Interviewer: The target is the small subunit of assimilatory nitrite reductase [NAD(P)H], or possibly one domain of it. The binder is a minibinder of 84 residues.

Target sequence: MAGWEAVCRVGEIPEGEGRTFRIRGLEVAVFNDGGRFSAILDRCPHAGGSLGSGWVEDGTAVCPLHYWRFRLDDGRCVAGGGGGVPGFDCEVRDGRVWLST

Starting binder sequence: QLFDVDTSGMSPEELSLVEMTRKQVEQARISKGNVTQKDDQGNEVTLTKRQYKKFLKAVKKVSEKYGLDELYEEHKKVLDALDQ

Where do the two meet?

Designer: Nothing here rests on measured affinity: the structures and the binding outcomes are all computed predictions. In the model, the binder covers a mostly aromatic patch of the target. Trp55, Tyr67 and Trp68 lie on strands, His46, Pro64, Leu65 and His66 on loops, and Glu17 adds a negative charge at one side. The binder's helix 1 sets Met20 against His46 and His66. Its helix 2 runs Arg50 and Lys54 to Glu17, Gln51 to Trp55, and Phe55 and Ala58 to the Pro64–Leu65 stretch. Strand residues Gln37, Val45 and Leu47 meet Tyr67.

Interviewer: Start on helix 1 with M20H. What is the predicted binding consequence?

Designer: None. The variant is predicted to bind about as well as the parent sequence, which stays as it is. Met20 packs on the target's His46 and His66, while the new histidine keeps only His66. Histidine is still large enough to cover that ring, which may be why the lost contact costs so little.

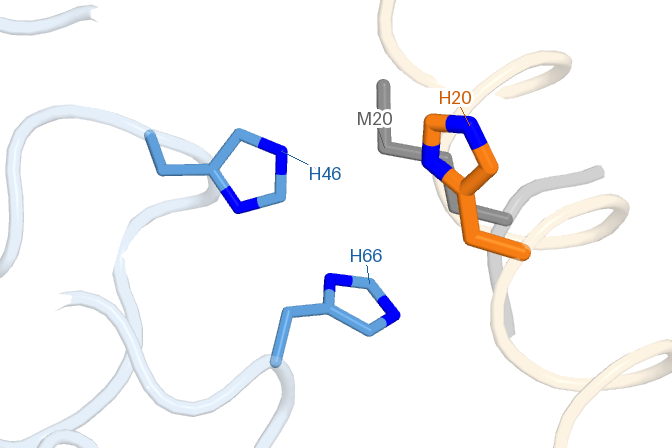
M20H in close-up beside the target's His46 and His66, with the old side chain gray, the new one orange and the target blue. Here and below, any dashes link polar atoms that lie close in one sampled model; a bond that most other predictions lack is treated as absent in the text.

Interviewer: Next come four replacements together: L17G, Q41T, K54N and F55L. If we make them, do we lose predicted affinity?

Designer: Yes, predicted affinity falls, and the parent sequence is kept. In the parent, Leu17 packs on the target's Ala47, Gln41 sits loosely by Gly80 and Gly81, Lys54 pairs with Glu17 and leans on Trp55, and Phe55 packs on Leu65 and Tyr67. The variant's side chains can't be placed reliably. Losing the lysine's charge opposite Glu17 could hurt, but nothing here separates the four.

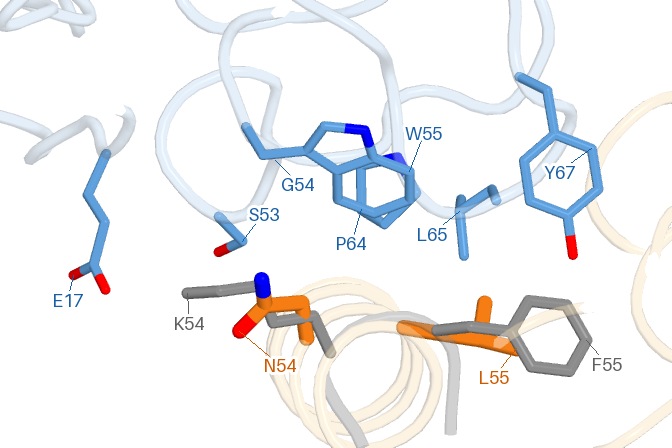
K54N and F55L in close-up, near the target's Glu17, Trp55, Leu65 and Tyr67.

Interviewer: Take position 55 alone, then, with F55M. Is the variant predicted to bind less well than the parent sequence?

Designer: No, comparable binding is predicted, so the parent sequence is unchanged. On helix 2, Phe55 packs on the target's Leu65 and Tyr67. Methionine stays on Tyr67 but exchanges Leu65 for Pro64, and Met20 loses His46. One greasy side chain stands in for another, a plausible reason for the even result.

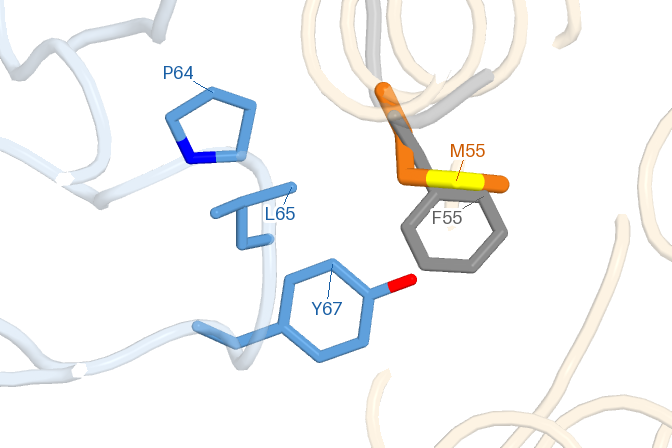
F55M in close-up against the target's Pro64, Leu65 and Tyr67.

Interviewer: Now M20L, R50K, Q51F and K54D at once. Does the binder become less sticky toward the target, as predicted?

Designer: Yes, far less sticky by prediction, and the set is dropped. In the parent sequence, Arg50 and Lys54 both form salt bridges with the target's Glu17, Gln51 packs on Trp55, and Met20 covers the two histidines. The model gives no dependable placement for the new side chains. K54D puts a negative charge where a positive one faced Glu17, a likely source of repulsion, though the other three replacements may share the blame.

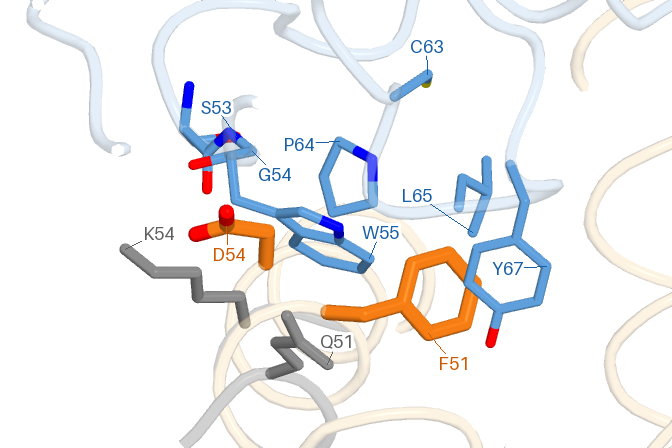
K54D and Q51F in close-up, laid onto the earlier design's pose, by the target's Trp55, Leu65 and Tyr67.

Interviewer: Back to position 55, with F55H. Is it tolerated without loss of predicted affinity?

Designer: Yes, and predicted affinity even improves, by a large margin. F55H is carried forward into the parent sequence. Phe55 can only pack, on the target's Leu65 and Tyr67. His55 still packs on Tyr67 and also hydrogen-bonds to it and to the backbone of Pro64 and Leu65. The likely gain is polarity added without giving up an aromatic ring.

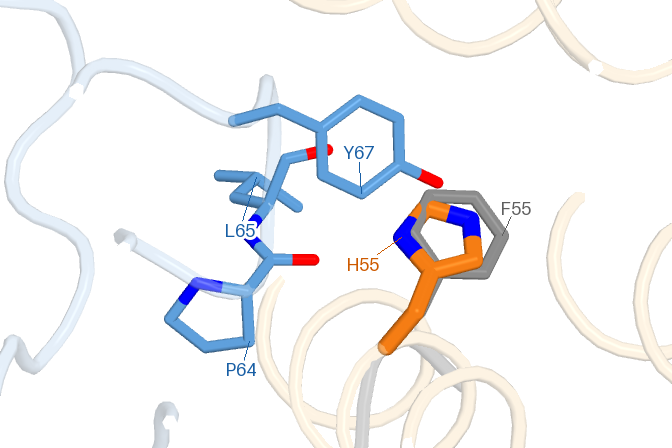
F55H in close-up with the target's Pro64, Leu65 and Tyr67.

Interviewer: With His55 in place, try M20H again. Is it a neutral change as far as predicted binding goes?

Designer: Yes, neutral, and the parent sequence keeps Met20. The contacts shift as they do in the earlier background: methionine touches the target's His46 and His66, histidine only His66. Again, a side chain of similar reach seems to be enough here.

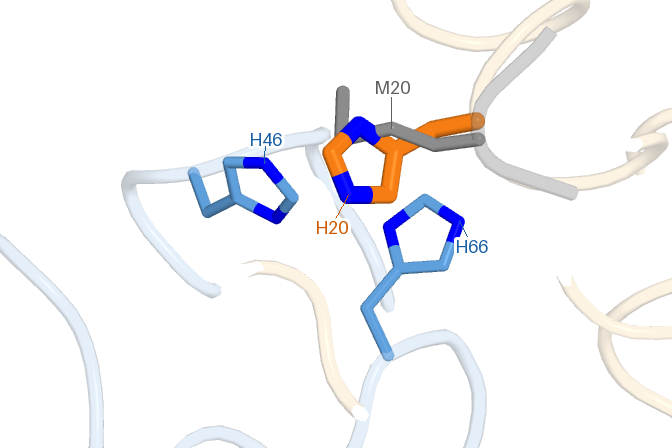
M20H in close-up, in the background carrying His55, near the target's His46 and His66.

Interviewer: Q24T, Q41H, H55Y and A58F go in together. What is the predicted consequence for binding?

Designer: Decline, and a large one, so none of the four is kept. In the parent sequence, Gln24 hydrogen-bonds to the backbone of the target's Leu65, Gln41 packs on Gly80, His55 holds Pro64, Leu65 and Tyr67, and Ala58 rests on Pro64 and Leu65. The replacements have no trustworthy placement. Tyrosine and phenylalanine are both bulkier than what they replace, so crowding on helix 2 is possible, but the culprit can't be singled out.

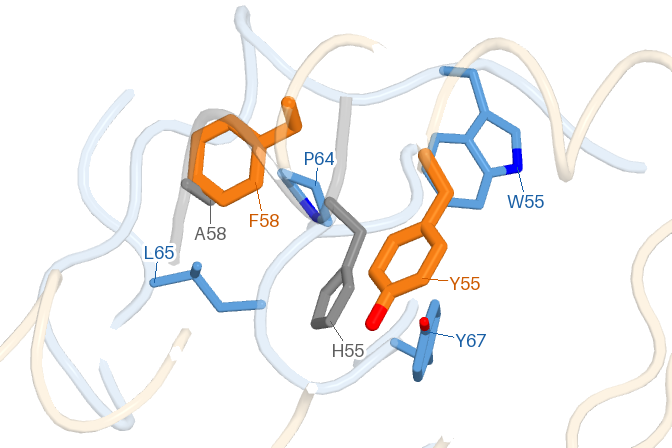
H55Y and A58F in close-up, near the target's Trp55, Pro64, Leu65 and Tyr67.

Interviewer: One replacement on the same helix: Q51E. If we make it, do we lose predicted affinity?

Designer: Yes, predicted affinity falls steeply, and Gln51 stays. It packs on the target's Trp55. Glutamate is nearly the same size but negatively charged, so the charge is the likely problem. The model doesn't place the new side chain clearly enough to show more.

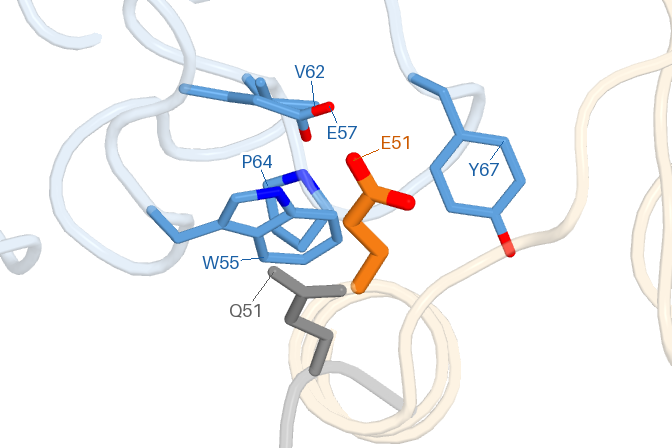
Q51E in close-up, laid onto the earlier design's pose, beside the target's Trp55.

Interviewer: Another group: S16D, I30V, A58E and E64G. Is this variant predicted to bind less well than the parent sequence?

Designer: No, better binding is predicted, and all four replacements join the parent sequence. Ser16 has no steady contact, whereas Asp16 hydrogen-bonds to the target's His46 and His66. Ala58 packs on Pro64 and Leu65; Glu58 keeps both, packs on Ser50 and hydrogen-bonds to its backbone. Positions 30 and 64 touch nothing steadily before or after. The new polar contacts at 16 and 58 are the plausible reason, but the four arrive together and can't be ranked.

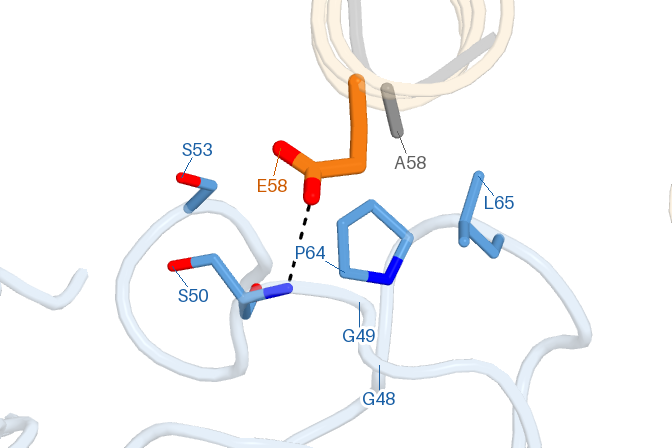
A58E in close-up around the target's Ser50, Pro64 and Leu65.

Interviewer: On that new parent sequence, M20L, R29K, H55K and E74L. Does the binder become less sticky, as predicted?

Designer: No, equally sticky by prediction, and the parent sequence stands. Leu20 keeps the target's Leu65 and His66. Lys55 still hydrogen-bonds to Tyr67 and to the backbone of Pro64, adding that of Leu65, and Glu58 gains Ser53. Against that, Asp16 loses His46, Gln41 loses Gly80 and Lys54 loses its salt bridge with Glu17. Gains and losses may simply offset. Positions 29 and 74 make no steady contact.

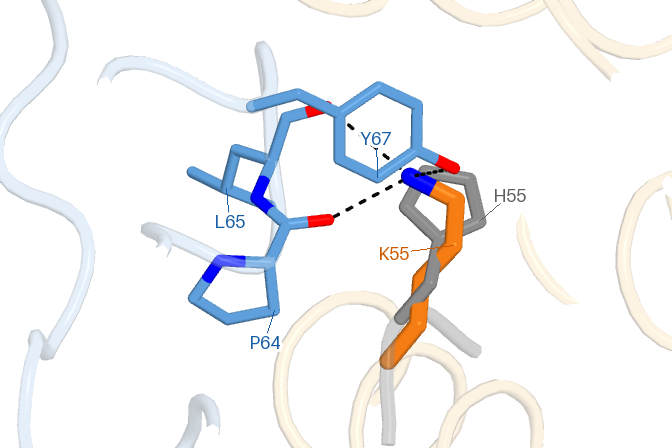
H55K in close-up with the target's Pro64, Leu65 and Tyr67.

Interviewer: D16N, D39P, D40H and L47K together: are they tolerated without loss of predicted affinity?

Designer: No, much affinity is lost in the prediction, and the parent sequence is kept. There, Asp16 holds the target's His46 and His66, Asp39 sits loosely near His66, Asp40 hydrogen-bonds to and packs on Trp68, and Leu47 packs on Trp55 and Tyr67. The new side chains have no reliable positions. Three negative charges vanish and a charged lysine replaces a greasy leucine; any of these could matter.

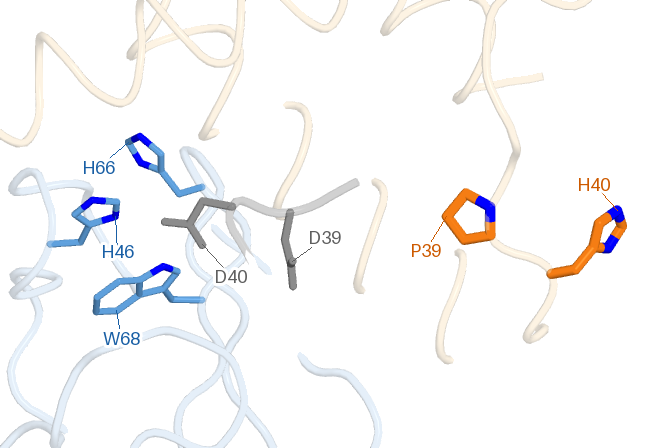
D40H and D39P in close-up, laid onto the earlier design's pose, near the target's His46, His66 and Trp68.

Interviewer: Then D16N by itself. Is it a neutral change for predicted binding?

Designer: No, it's predicted to be detrimental, and Asp16 remains. Asparagine packs on the target's His46 and hydrogen-bonds to its backbone, but no longer reaches His66. Nearby, the binder's Glu13 gains a salt bridge with the target's Arg43, while Met20 loses Leu65 and Gln24 loses Tyr67. Asparagine is almost the same size as aspartate, so the missing negative charge beside two histidines is the likely cost.

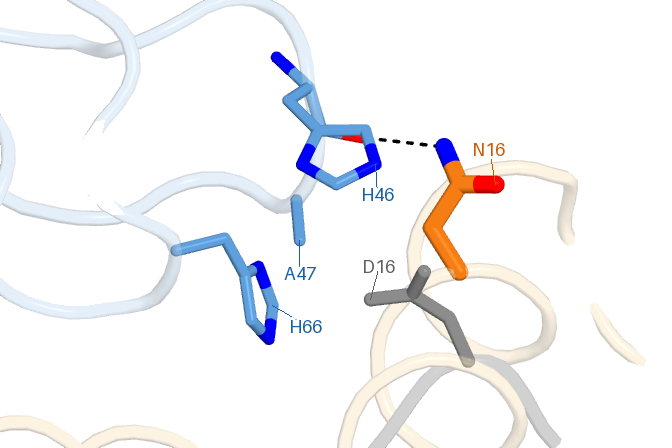
D16N in close-up near the target's His46, Ala47 and His66.

Interviewer: Over to strand 2, with Q37M. A verdict on the predicted binding consequence?

Designer: Decline, so Gln37 is retained. It hydrogen-bonds to the target's Tyr67; methionine packs on that ring but can't form the bond. Losing polarity there is the probable reason. Asp16 also loses His66, and Gln24 loses its bond to the backbone of Leu65.

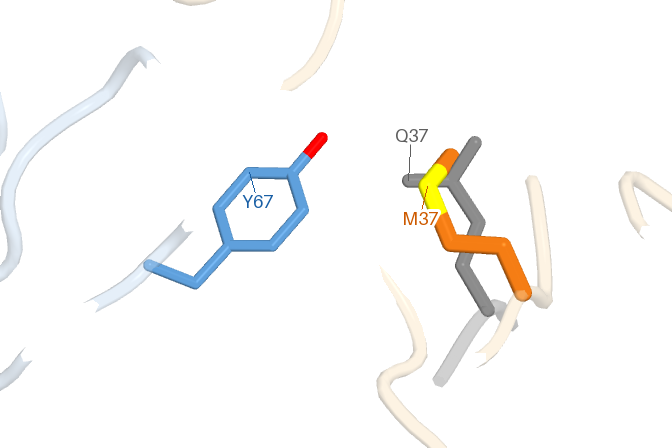
Q37M in close-up against the target's Tyr67.

Interviewer: M20L as a single replacement: do we lose predicted affinity?

Designer: Yes, predicted affinity falls sharply, and Met20 stays. Leucine keeps the target's His66 but loses Leu65, and Asp16 loses its hydrogen bonds to both histidines. Leucine's shorter reach may be to blame. Yet M20L sits in the earlier group with H55K at no predicted cost, so the penalty seems to depend on its surroundings.

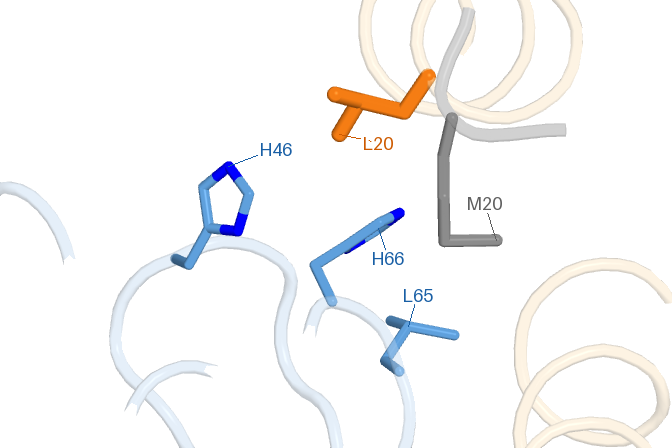
M20L in close-up beside the target's His46, Leu65 and His66.

Interviewer: D16S, R29F, D40S and E58A together. Is this variant predicted to bind less well than the parent sequence?

Designer: Yes, it is predicted to bind less well, and the parent sequence holds. Ser16 hardly meets the target's His46. Ser40 keeps the hydrogen bond to Trp68 but not the packing. Ala58 still covers Pro64 and Leu65 but gives up Ser50. Position 29 touches nothing steadily. Shorter side chains with less polar reach fit the decline, though no single replacement can be held responsible.

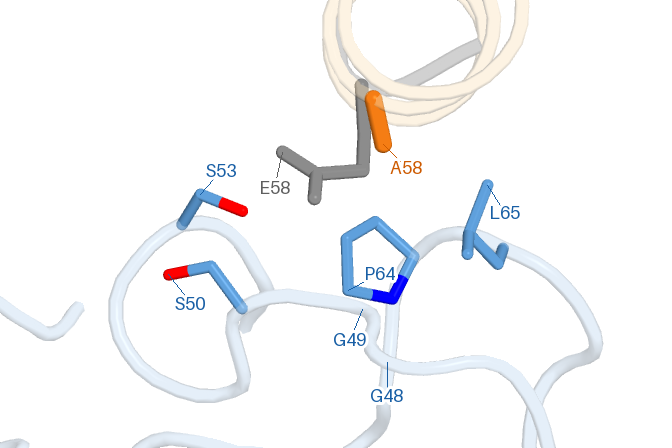
E58A in close-up around the target's Ser50, Pro64 and Leu65.

Interviewer: Position 51 again, with Q51M. Does the binder become less sticky, as predicted?

Designer: Yes, less sticky by prediction, so Gln51 is kept. Methionine still packs on the target's Trp55, so that contact doesn't explain the drop. Gln24 loses Tyr67, and Lys54 loses its packing on Glu17 but not its salt bridge. Glutamine's uncharged polarity may be what suits this spot.

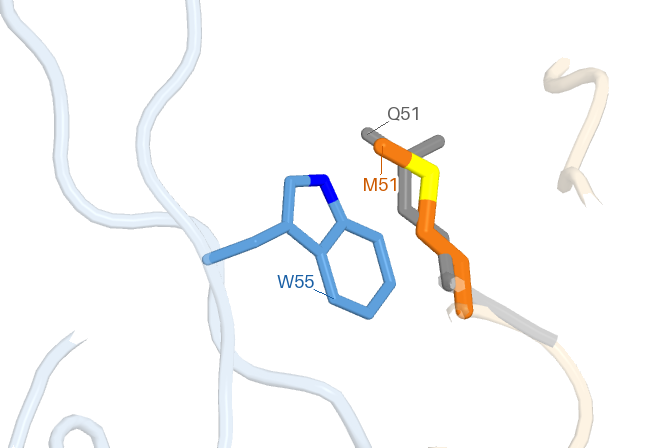
Q51M in close-up against the target's Trp55.

Interviewer: And Y52F, also on helix 2: is it tolerated without loss of predicted affinity?

Designer: No, affinity is lost in the prediction, and Tyr52 stays. Neither side chain steadily touches the target, so direct contacts don't explain it. The changes lie elsewhere: Asp16 loses the target's His66, Met20 loses Leu65 and Gln24 loses Tyr67, while His55 and Val59 gain Leu65. Only a hydroxyl is removed, so any effect is presumably indirect.

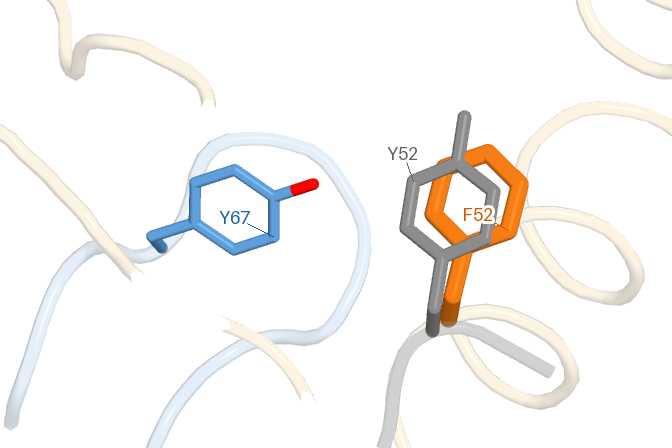
Y52F in close-up, with the target's Tyr67.

Interviewer: Which sequence is the overall best?

Designer: The one carrying F55H plus S16D, I30V, A58E and E64G, predicted to bind far better than the starting design.

Final binder sequence: QLFDVDTSGMSPEELDLVEMTRKQVEQARVSKGNVTQKDDQGNEVTLTKRQYKKHLKEVKKVSGKYGLDELYEEHKKVLDALDQ

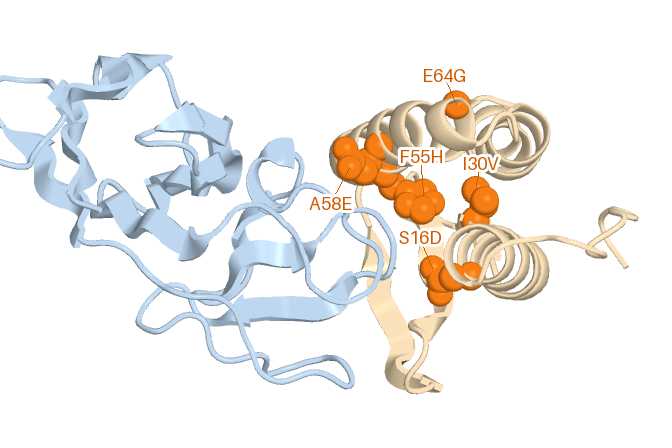
The whole final complex, with the target pale blue, the binder pale orange and the side chains that differ from the start shown as orange spheres.

Interviewer: What, then, does this target want from a binder?

Designer: The predictions favor polar side chains that can also cover aromatic rings. Position 55 is the clearest case: histidine, facing Tyr67 and the Pro64–Leu65 backbone, far outdoes phenylalanine, while methionine merely matches phenylalanine. Lysine there is predicted to hold level, but only in a group.

Position 51, against Trp55, favors neutral, polar glutamine; avoid glutamate above all, and methionine too. Position 37 favors a hydrogen-bonding side chain for Tyr67. Position 16 favors a negative charge near His46 and His66, since asparagine alone is predicted to cost affinity. Position 20 favors methionine; histidine matches it in the backgrounds tried before Asp16 arrives, and leucine is risky.

Other lessons are less certain because the replacements come in groups. Glutamate at 58 looks useful for reaching Ser50, and positive charges at 50 and 54 suit Glu17. Asp40 at Trp68 and a greasy Leu47 against Trp55 and Tyr67 also look worth keeping. Tyr52 deserves caution too: a residue with no steady contact to the target can still matter in the prediction.